User: The target is the bacterial RQC P-site tRNA stabilizing factor, or possibly one domain of it, and the binder is a 79-residue minibinder.

Target: MRLDKYLKISRLIKRRTVANEACDAGRVLVNEQQVRASYQVKPGDIIEINMGTRAVRVEVLSVQENVGKNDAPLLYRLLR

Starting binder: SLEEVREAFRELWRLLREGKASEEELLRAWDRYAEAAERALSPEKYDKAYHDMFIILLNAGDPDYDVDEEMREVEKLEQ

In silico complex, binder last:
Amino acid sequence: MRLDKYLKISRLIKRRTVANEACDAGRVLVNEQQVRASYQVKPGDIIEINMGTRAVRVEVLSVQENVGKNDAPLLYRLLR
Amino acid sequence: SLEEVREAFRELWRLLREGKASEEELLRAWDRYAEAAERALSPEKYDKAYHDMFIILLNAGDPDYDVDEEMREVEKLEQ
């Protein structure tokens, strides 16, 4: 599954165009590396989203489609 | 204190509704909220508040993103 789609279905970044812009700007890292929005996400990946000097980090737990709003947080684990 | 959290939360929500704050102004208001929440909320509630508010700020520029609905959900963590 593409990173931009994963960010949308997990509700971390609602719009894929916003996710694409964030990836191109280097604000989204996977396993500490800048990636394109087309990166294929897999379980165990660490996604970091940056805004200024602040960040949210999540571990990918599942890569599945058709997840309801209330189940979207189950796709990842929030990291400190 | 919870009162400090509520005050910082209302200020951040005001800035988001006005739509005129720079990214730097929003992040400073968020820092005040996060500091108050860390002191007043349980660790689990603080982690959720930090994460959910970060996502709101990340998506707030999207005209289709319902900032008010999302802020109401975070507000429940102050109970």

Where do they meet?

Reply: The binder's second and third helices lie against target strands and loops, where hydrophobic residues such as Met51, Val56 and Leu78 sit among basic ones such as Arg15, Arg54 and Arg80. All structures and outcomes here are computed, not measured, with each effect judged by comparing predicted interfaces.

User: Each step is compared with the best design so far, the incumbent. What does the swap F54V do?

Reply: It ranks higher and becomes the incumbent. In the third helix, Phe54 lies across target Ile49, Asn50, Met51, Arg54, Ala55 and Val56. Valine touches only target Val56 and Leu78, and the pose shifts. The smaller side chain may let the helix settle more comfortably.

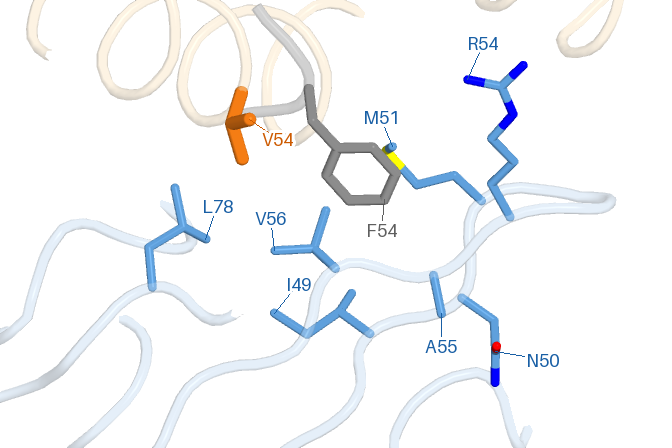
F54V beside target Met51, Arg54, Val56 and Leu78, with the old side chain gray, the new orange and target residues blue. Here and below, any dashes link polar atoms that lie close in one sampled model; the text counts only contacts that most of the models share.

User: And Y50L, a turn earlier?

Reply: Computed binding goes up, and the swap is kept. Tyr50 rests on target Leu78 and Arg80, whereas leucine meets target Arg54 in another shifted pose. Binder Leu27 and Trp30 regain contact with target Met51 and Arg54 respectively, so the benefit may come from reseating the second helix.

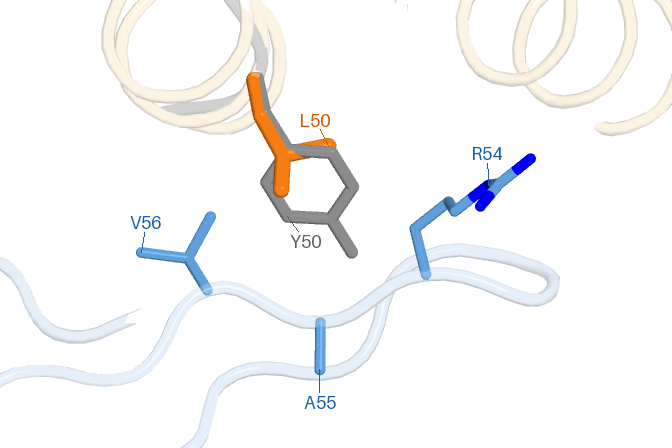
Y50L near target Arg54, Ala55 and Val56, with the old binder laid onto the new pose.

User: What about L58R?

Reply: It ranks lower. Binder Leu58 sits against target Ile13 and Met51. Arginine keeps the Met51 contact and hydrogen-bonds to the backbone of target Asn50, but approaches target Arg27. Repulsion between like charges probably adds to the cost of losing a hydrophobic side chain.

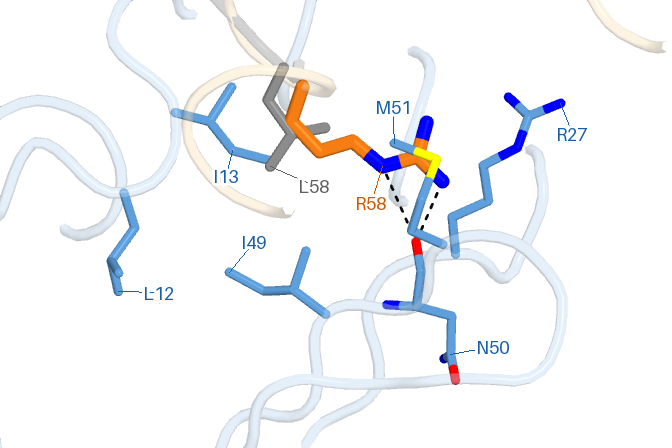
L58R among target Ile13, Arg27, Asn50 and Met51.

User: How do D31A and A34V fare together?

Reply: The pair is far less likely to bind, by the model. In the incumbent's second helix, Asp31 hydrogen-bonds to target Thr53 and Ala34 touches target Arg54. The variant has no reliable placement, so its contacts cannot be read, and neither swap can be singled out.

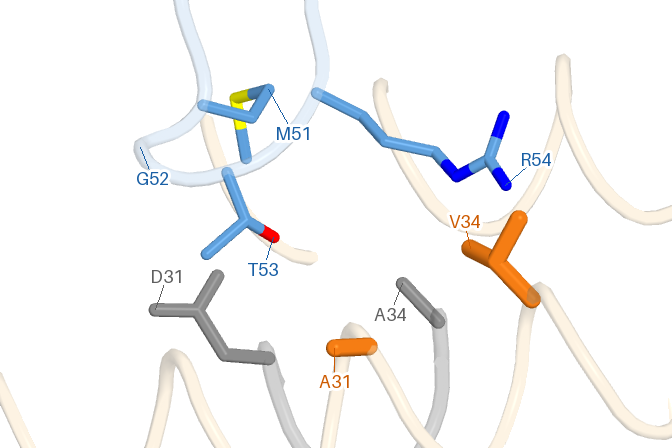
D31A and A34V beside target Thr53 and Arg54.

User: What happens with W30L?

Reply: The calculation disfavors it. Binder Trp30 covers target Met51 and Arg54 and hydrogen-bonds to the Met51 backbone. Leucine touches both without that bond, and binder Asp31 loses its hold on the backbone of target Thr53. A broad ring may fill this space better.

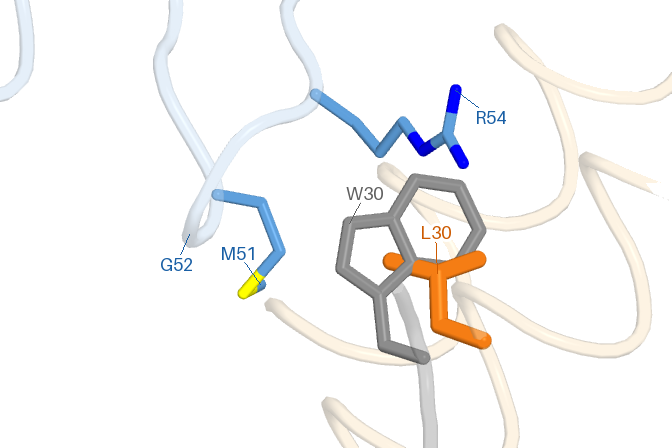
W30L against target Met51, Gly52 and Arg54.

User: And W30Q?

Reply: It ranks far worse. Glutamine hydrogen-bonds to target Arg54 but leaves target Met51. The pose shifts, and binder Asp31 loses its bonds to target Thr53. A flexible polar side chain seems a poor substitute for a flat, largely hydrophobic one.

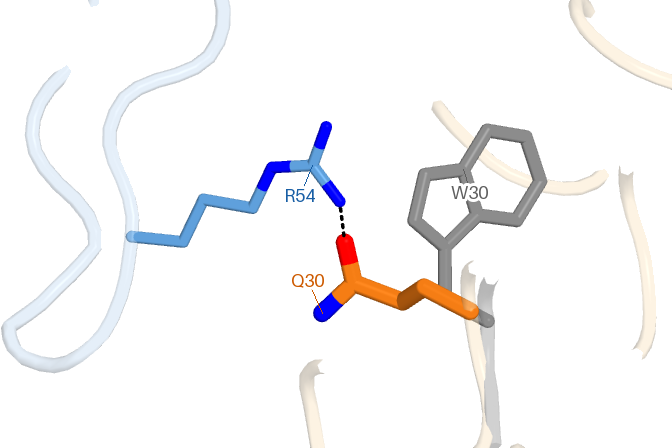
W30Q near target Arg54, with the old binder laid onto the new pose.

User: What do E35W and L50I do as a pair?

Reply: Computed binding goes down. Binder position 35 only grazes target Arg54 with either side chain. Leu50 rests against that arginine, while isoleucine merely brushes it and target Ala55 and Val56. Looser packing could contribute, but the two swaps are not separated.

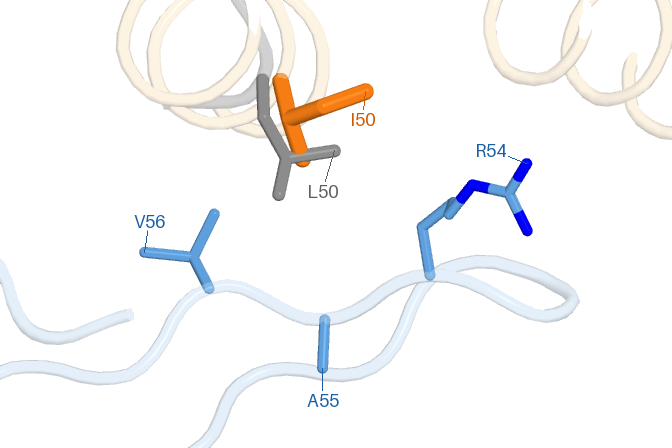
L50I beside target Arg54, Ala55 and Val56.

User: How does D31S do?

Reply: It ranks lower. Binder Asp31 hydrogen-bonds to both the side chain and backbone of target Thr53, while serine makes no lasting contact. Serine is polar too, but is probably too short to reach this loop.

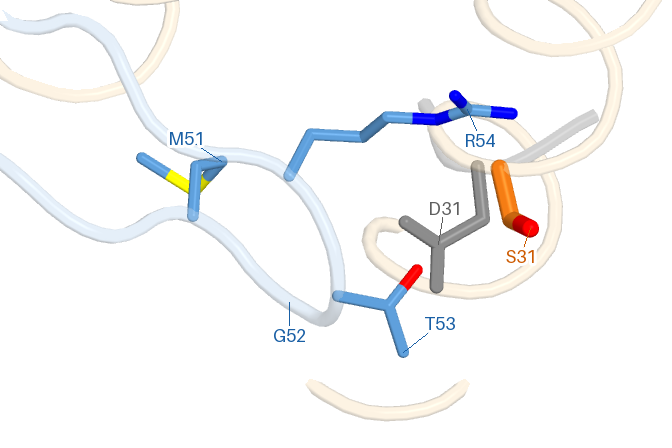
D31S beside target Gly52, Thr53 and Arg54.

User: What about L57H, in the third helix?

Reply: By the model, it is less likely to bind. Histidine touches target Met51 just as leucine does, but neighboring binder Leu58 loses its contact there. A polar ring may disturb the hydrophobic cluster around the methionine.

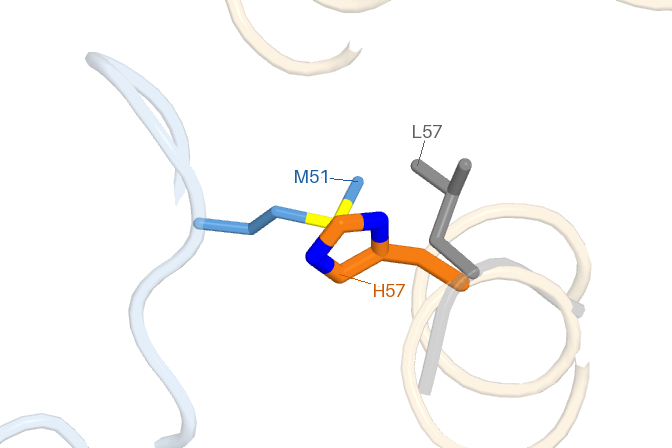
L57H next to target Met51.

User: And P43R with H51F?

Reply: The calculation favors the pair, and both carry forward. Binder His51 hydrogen-bonds to target Tyr76 and touches Leu78. Phenylalanine gives up the bond but contacts target Leu12, Val56, Tyr76 and Leu78, a patch suited to a nonpolar ring. Binder Arg43 brings a like charge near target Arg80, which Pro43 only skims. Phe51 is the more plausible source of the gain, though this step cannot isolate it.

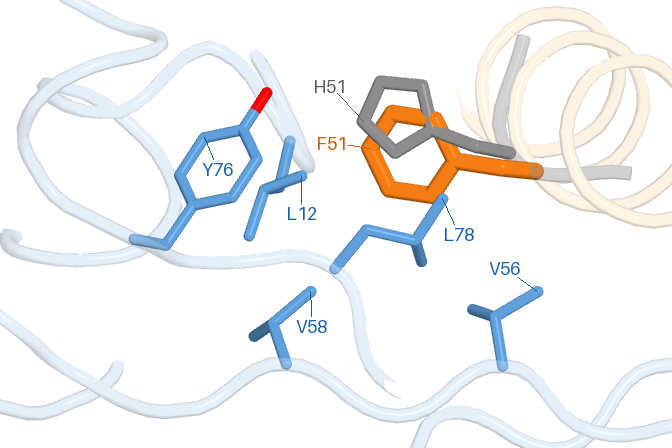
H51F among target Leu12, Val56, Val58, Tyr76 and Leu78.

User: What does E38G do?

Reply: Computed binding falls sharply. Glu38, in the second helix, forms a salt bridge with target Arg54, and glycine offers nothing in its place. Binder Asp31 and Leu50 also lose contacts. The missing charge is a likely cause, and glycine may loosen the helix as well.

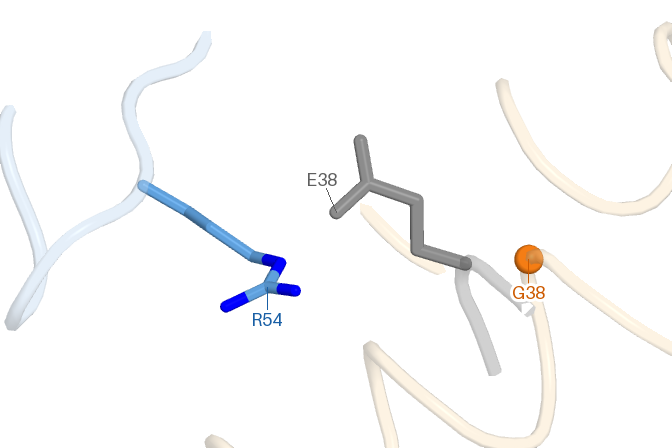
E38G opposite target Arg54.

User: How about E23V with L27F?

Reply: Together they rank much lower. Valine removes the salt bridge between binder Glu23 and target Arg27. Phenylalanine keeps binder Leu27's contact with target Met51 and extends to Gly52. Either the lost charge or crowding at that loop could be responsible.

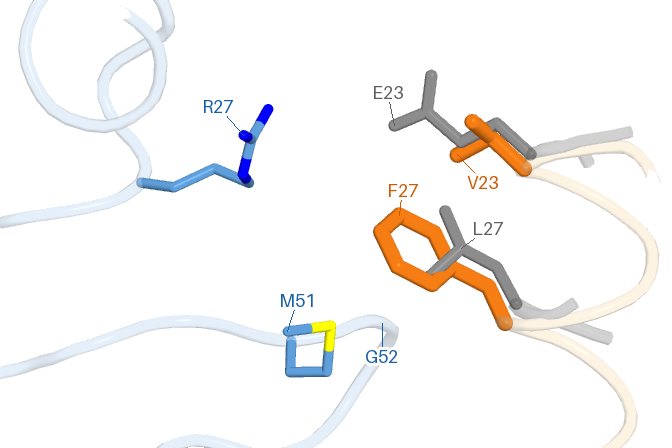
L27F and E23V near target Arg27, Met51 and Gly52.

User: And E23L with P63Q?

Reply: The ranking is essentially unchanged, so the incumbent stays. The bridge to target Arg27 disappears again, and binder loop position 63 goes from grazing target Arg15 to no stable contact. The bridge looks dispensable, which casts suspicion on binder Phe27 in the previous step without proving it.

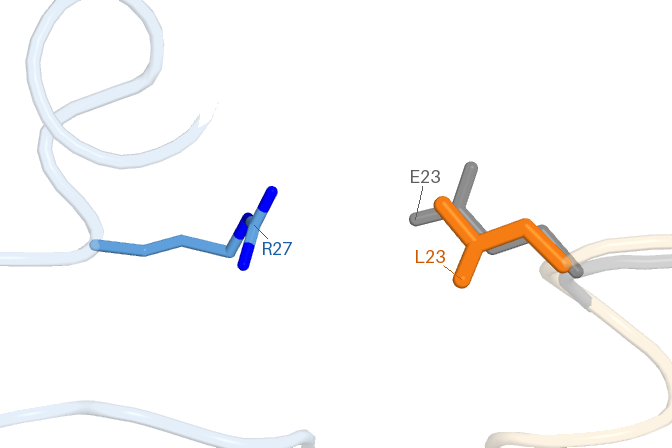
E23L opposite target Arg27.

User: What happens with A34L?

Reply: It is strongly disfavored by the calculation. Leucine touches target Arg54 as alanine does, but binder Trp30 and Asp31 lose their hydrogen bonds to the backbone of target Met51 and Thr53. The added bulk probably props the second helix away from the loop.

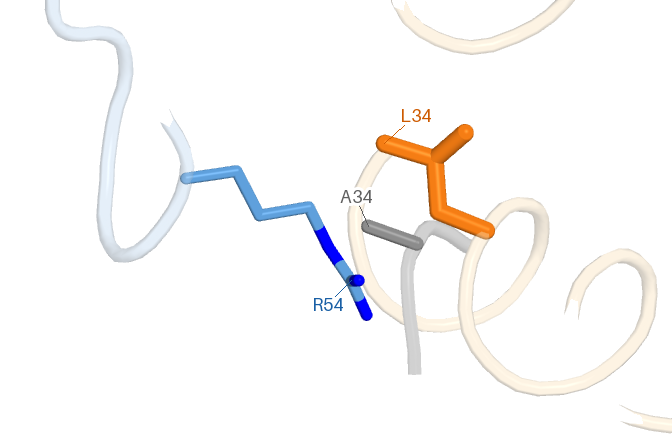
A34L against target Arg54.

User: What about F51V?

Reply: It ranks worse. Valine keeps target Val56 and Leu78 but does not reach Leu12 or Tyr76. Hydrophobic character alone seems insufficient at binder position 51, where the ring spans the whole patch.

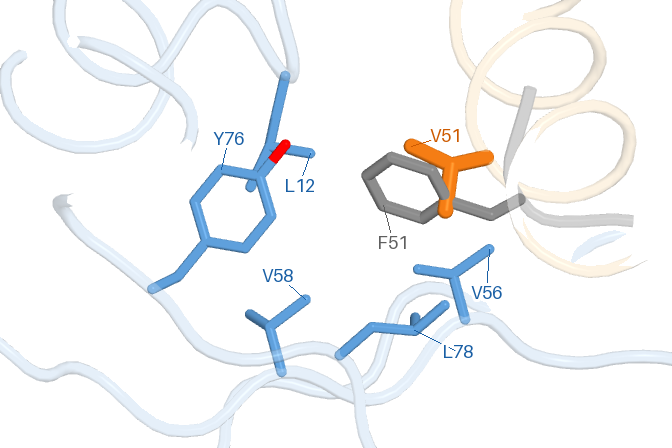
F51V among target Leu12, Val56, Tyr76 and Leu78.

User: And D47W?

Reply: The model makes it less likely to bind. Asp47, in the third helix, sits at the fringe of target Leu78 and Arg80. Tryptophan lies against Arg80, while the distant bridge from binder Glu23 to target Arg27 drops out. These contacts do not clearly explain the decline.

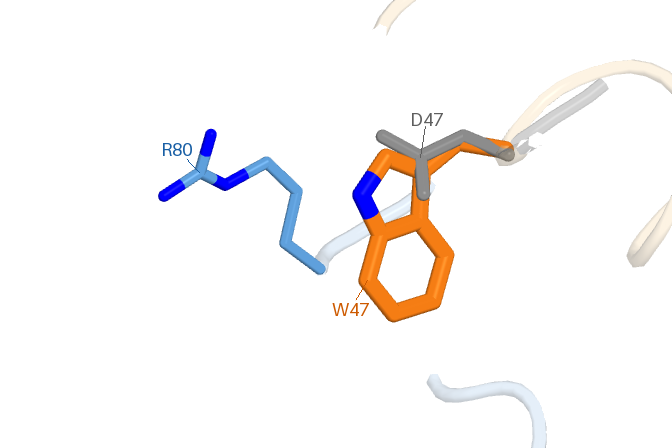
D47W beside target Arg80.

User: How does W30F fare?

Reply: It ranks better and takes over as the incumbent. Phenylalanine covers target Met51 and Arg54 without tryptophan's backbone hydrogen bond. Binder Asp31 gains contact with target Gly52, and binder Phe51 with target Val58. Given the leucine and glutamine results, an aromatic face appears to matter more than the bond.

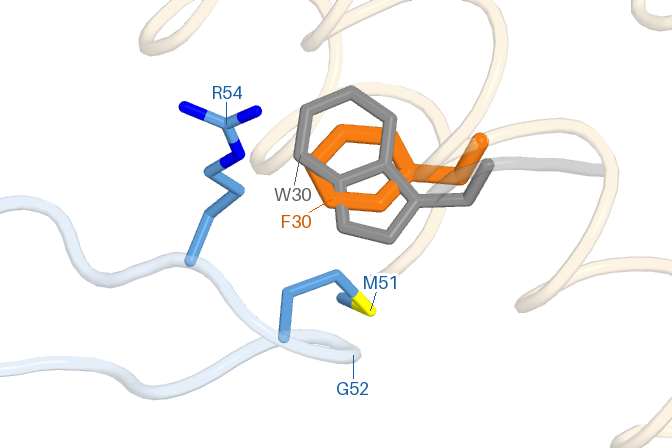
W30F against target Met51, Gly52 and Arg54.

User: What does N59F do?

Reply: It ranks far lower. Asn59, near the end of the third helix, hydrogen-bonds to the backbone of target Leu12 and Lys14. Phenylalanine leans on target Ile13 and Lys14 instead, and binder Asp62 loses its salt bridge to Lys14. That exposed backbone apparently needs a polar partner.

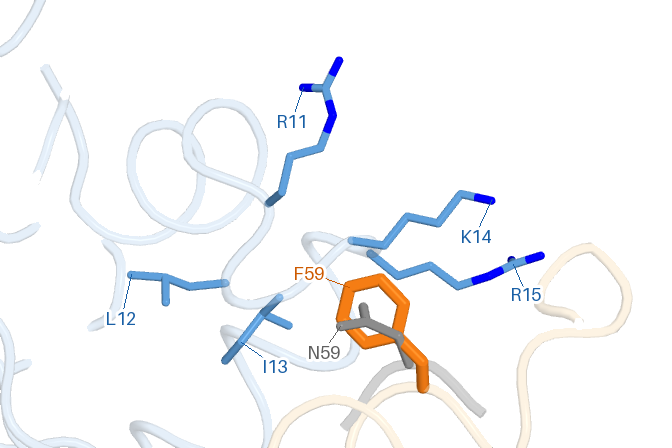
N59F along the target loop from Arg11 to Arg15.

User: And V54M?

Reply: Computed binding drops steeply. Binder Val54 touches target Met51 and Val56. Methionine adds target Arg54 and Ala55, but binder Phe30 and Asp31 lose contacts along the target stretch from Met51 to Thr53. Like the original phenylalanine, it may be too large for both helices to sit well.

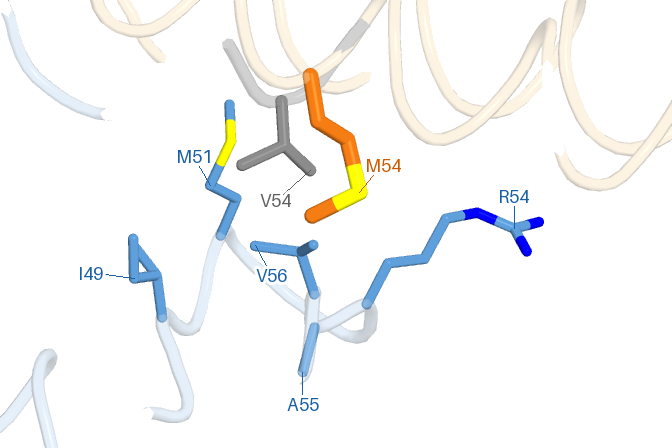
V54M among target Met51, Arg54, Ala55 and Val56.

User: Which design is best overall?

Reply: The one carrying W30F, P43R, Y50L, H51F and V54 in place of Phe54, from the swap F54V. It ranks far higher than the start and has a confidently predicted interface, though real binding is unknown.

Final binder: SLEEVREAFRELWRLLREGKASEEELLRAFDRYAEAAERALSREKYDKALFDMVIILLNAGDPDYDVDEEMREVEKLEQ

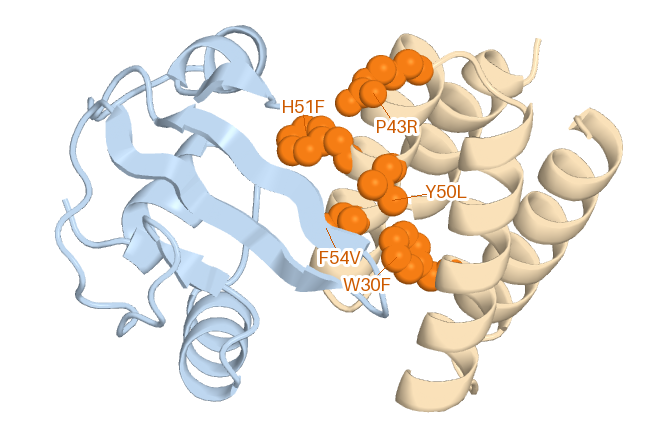
The whole final complex, with the target pale blue, the binder pale orange and side chains that differ from the start as orange spheres.

User: What does this target want from a binder?

Reply: The predictions favor a hydrophobic center with carefully sized side chains. Binder Phe30 covers target Met51 and Arg54, and binder Phe51 spans target Leu12, Val56, Val58, Tyr76 and Leu78. Small residues suit binder positions 34 and 54, where alanine and valine outrank the larger ones tried. Leucine suits binder positions 50, 57 and 58.

Around that center, the predictions favor specific polar partners: binder Asp31 for target Thr53, binder Glu38 for target Arg54, and binder Asn59 for the backbone of target Leu12 and Lys14. The salt bridge from binder Glu23 appears optional.

They argue against removing those polar anchors, adding bulk at binder positions 34 or 54, shrinking the rings at 30 or 51 to aliphatic side chains, and placing polar or positive residues beside target Met51. A side chain that touches more of the target can still rank lower, especially when its neighbors lose their hold.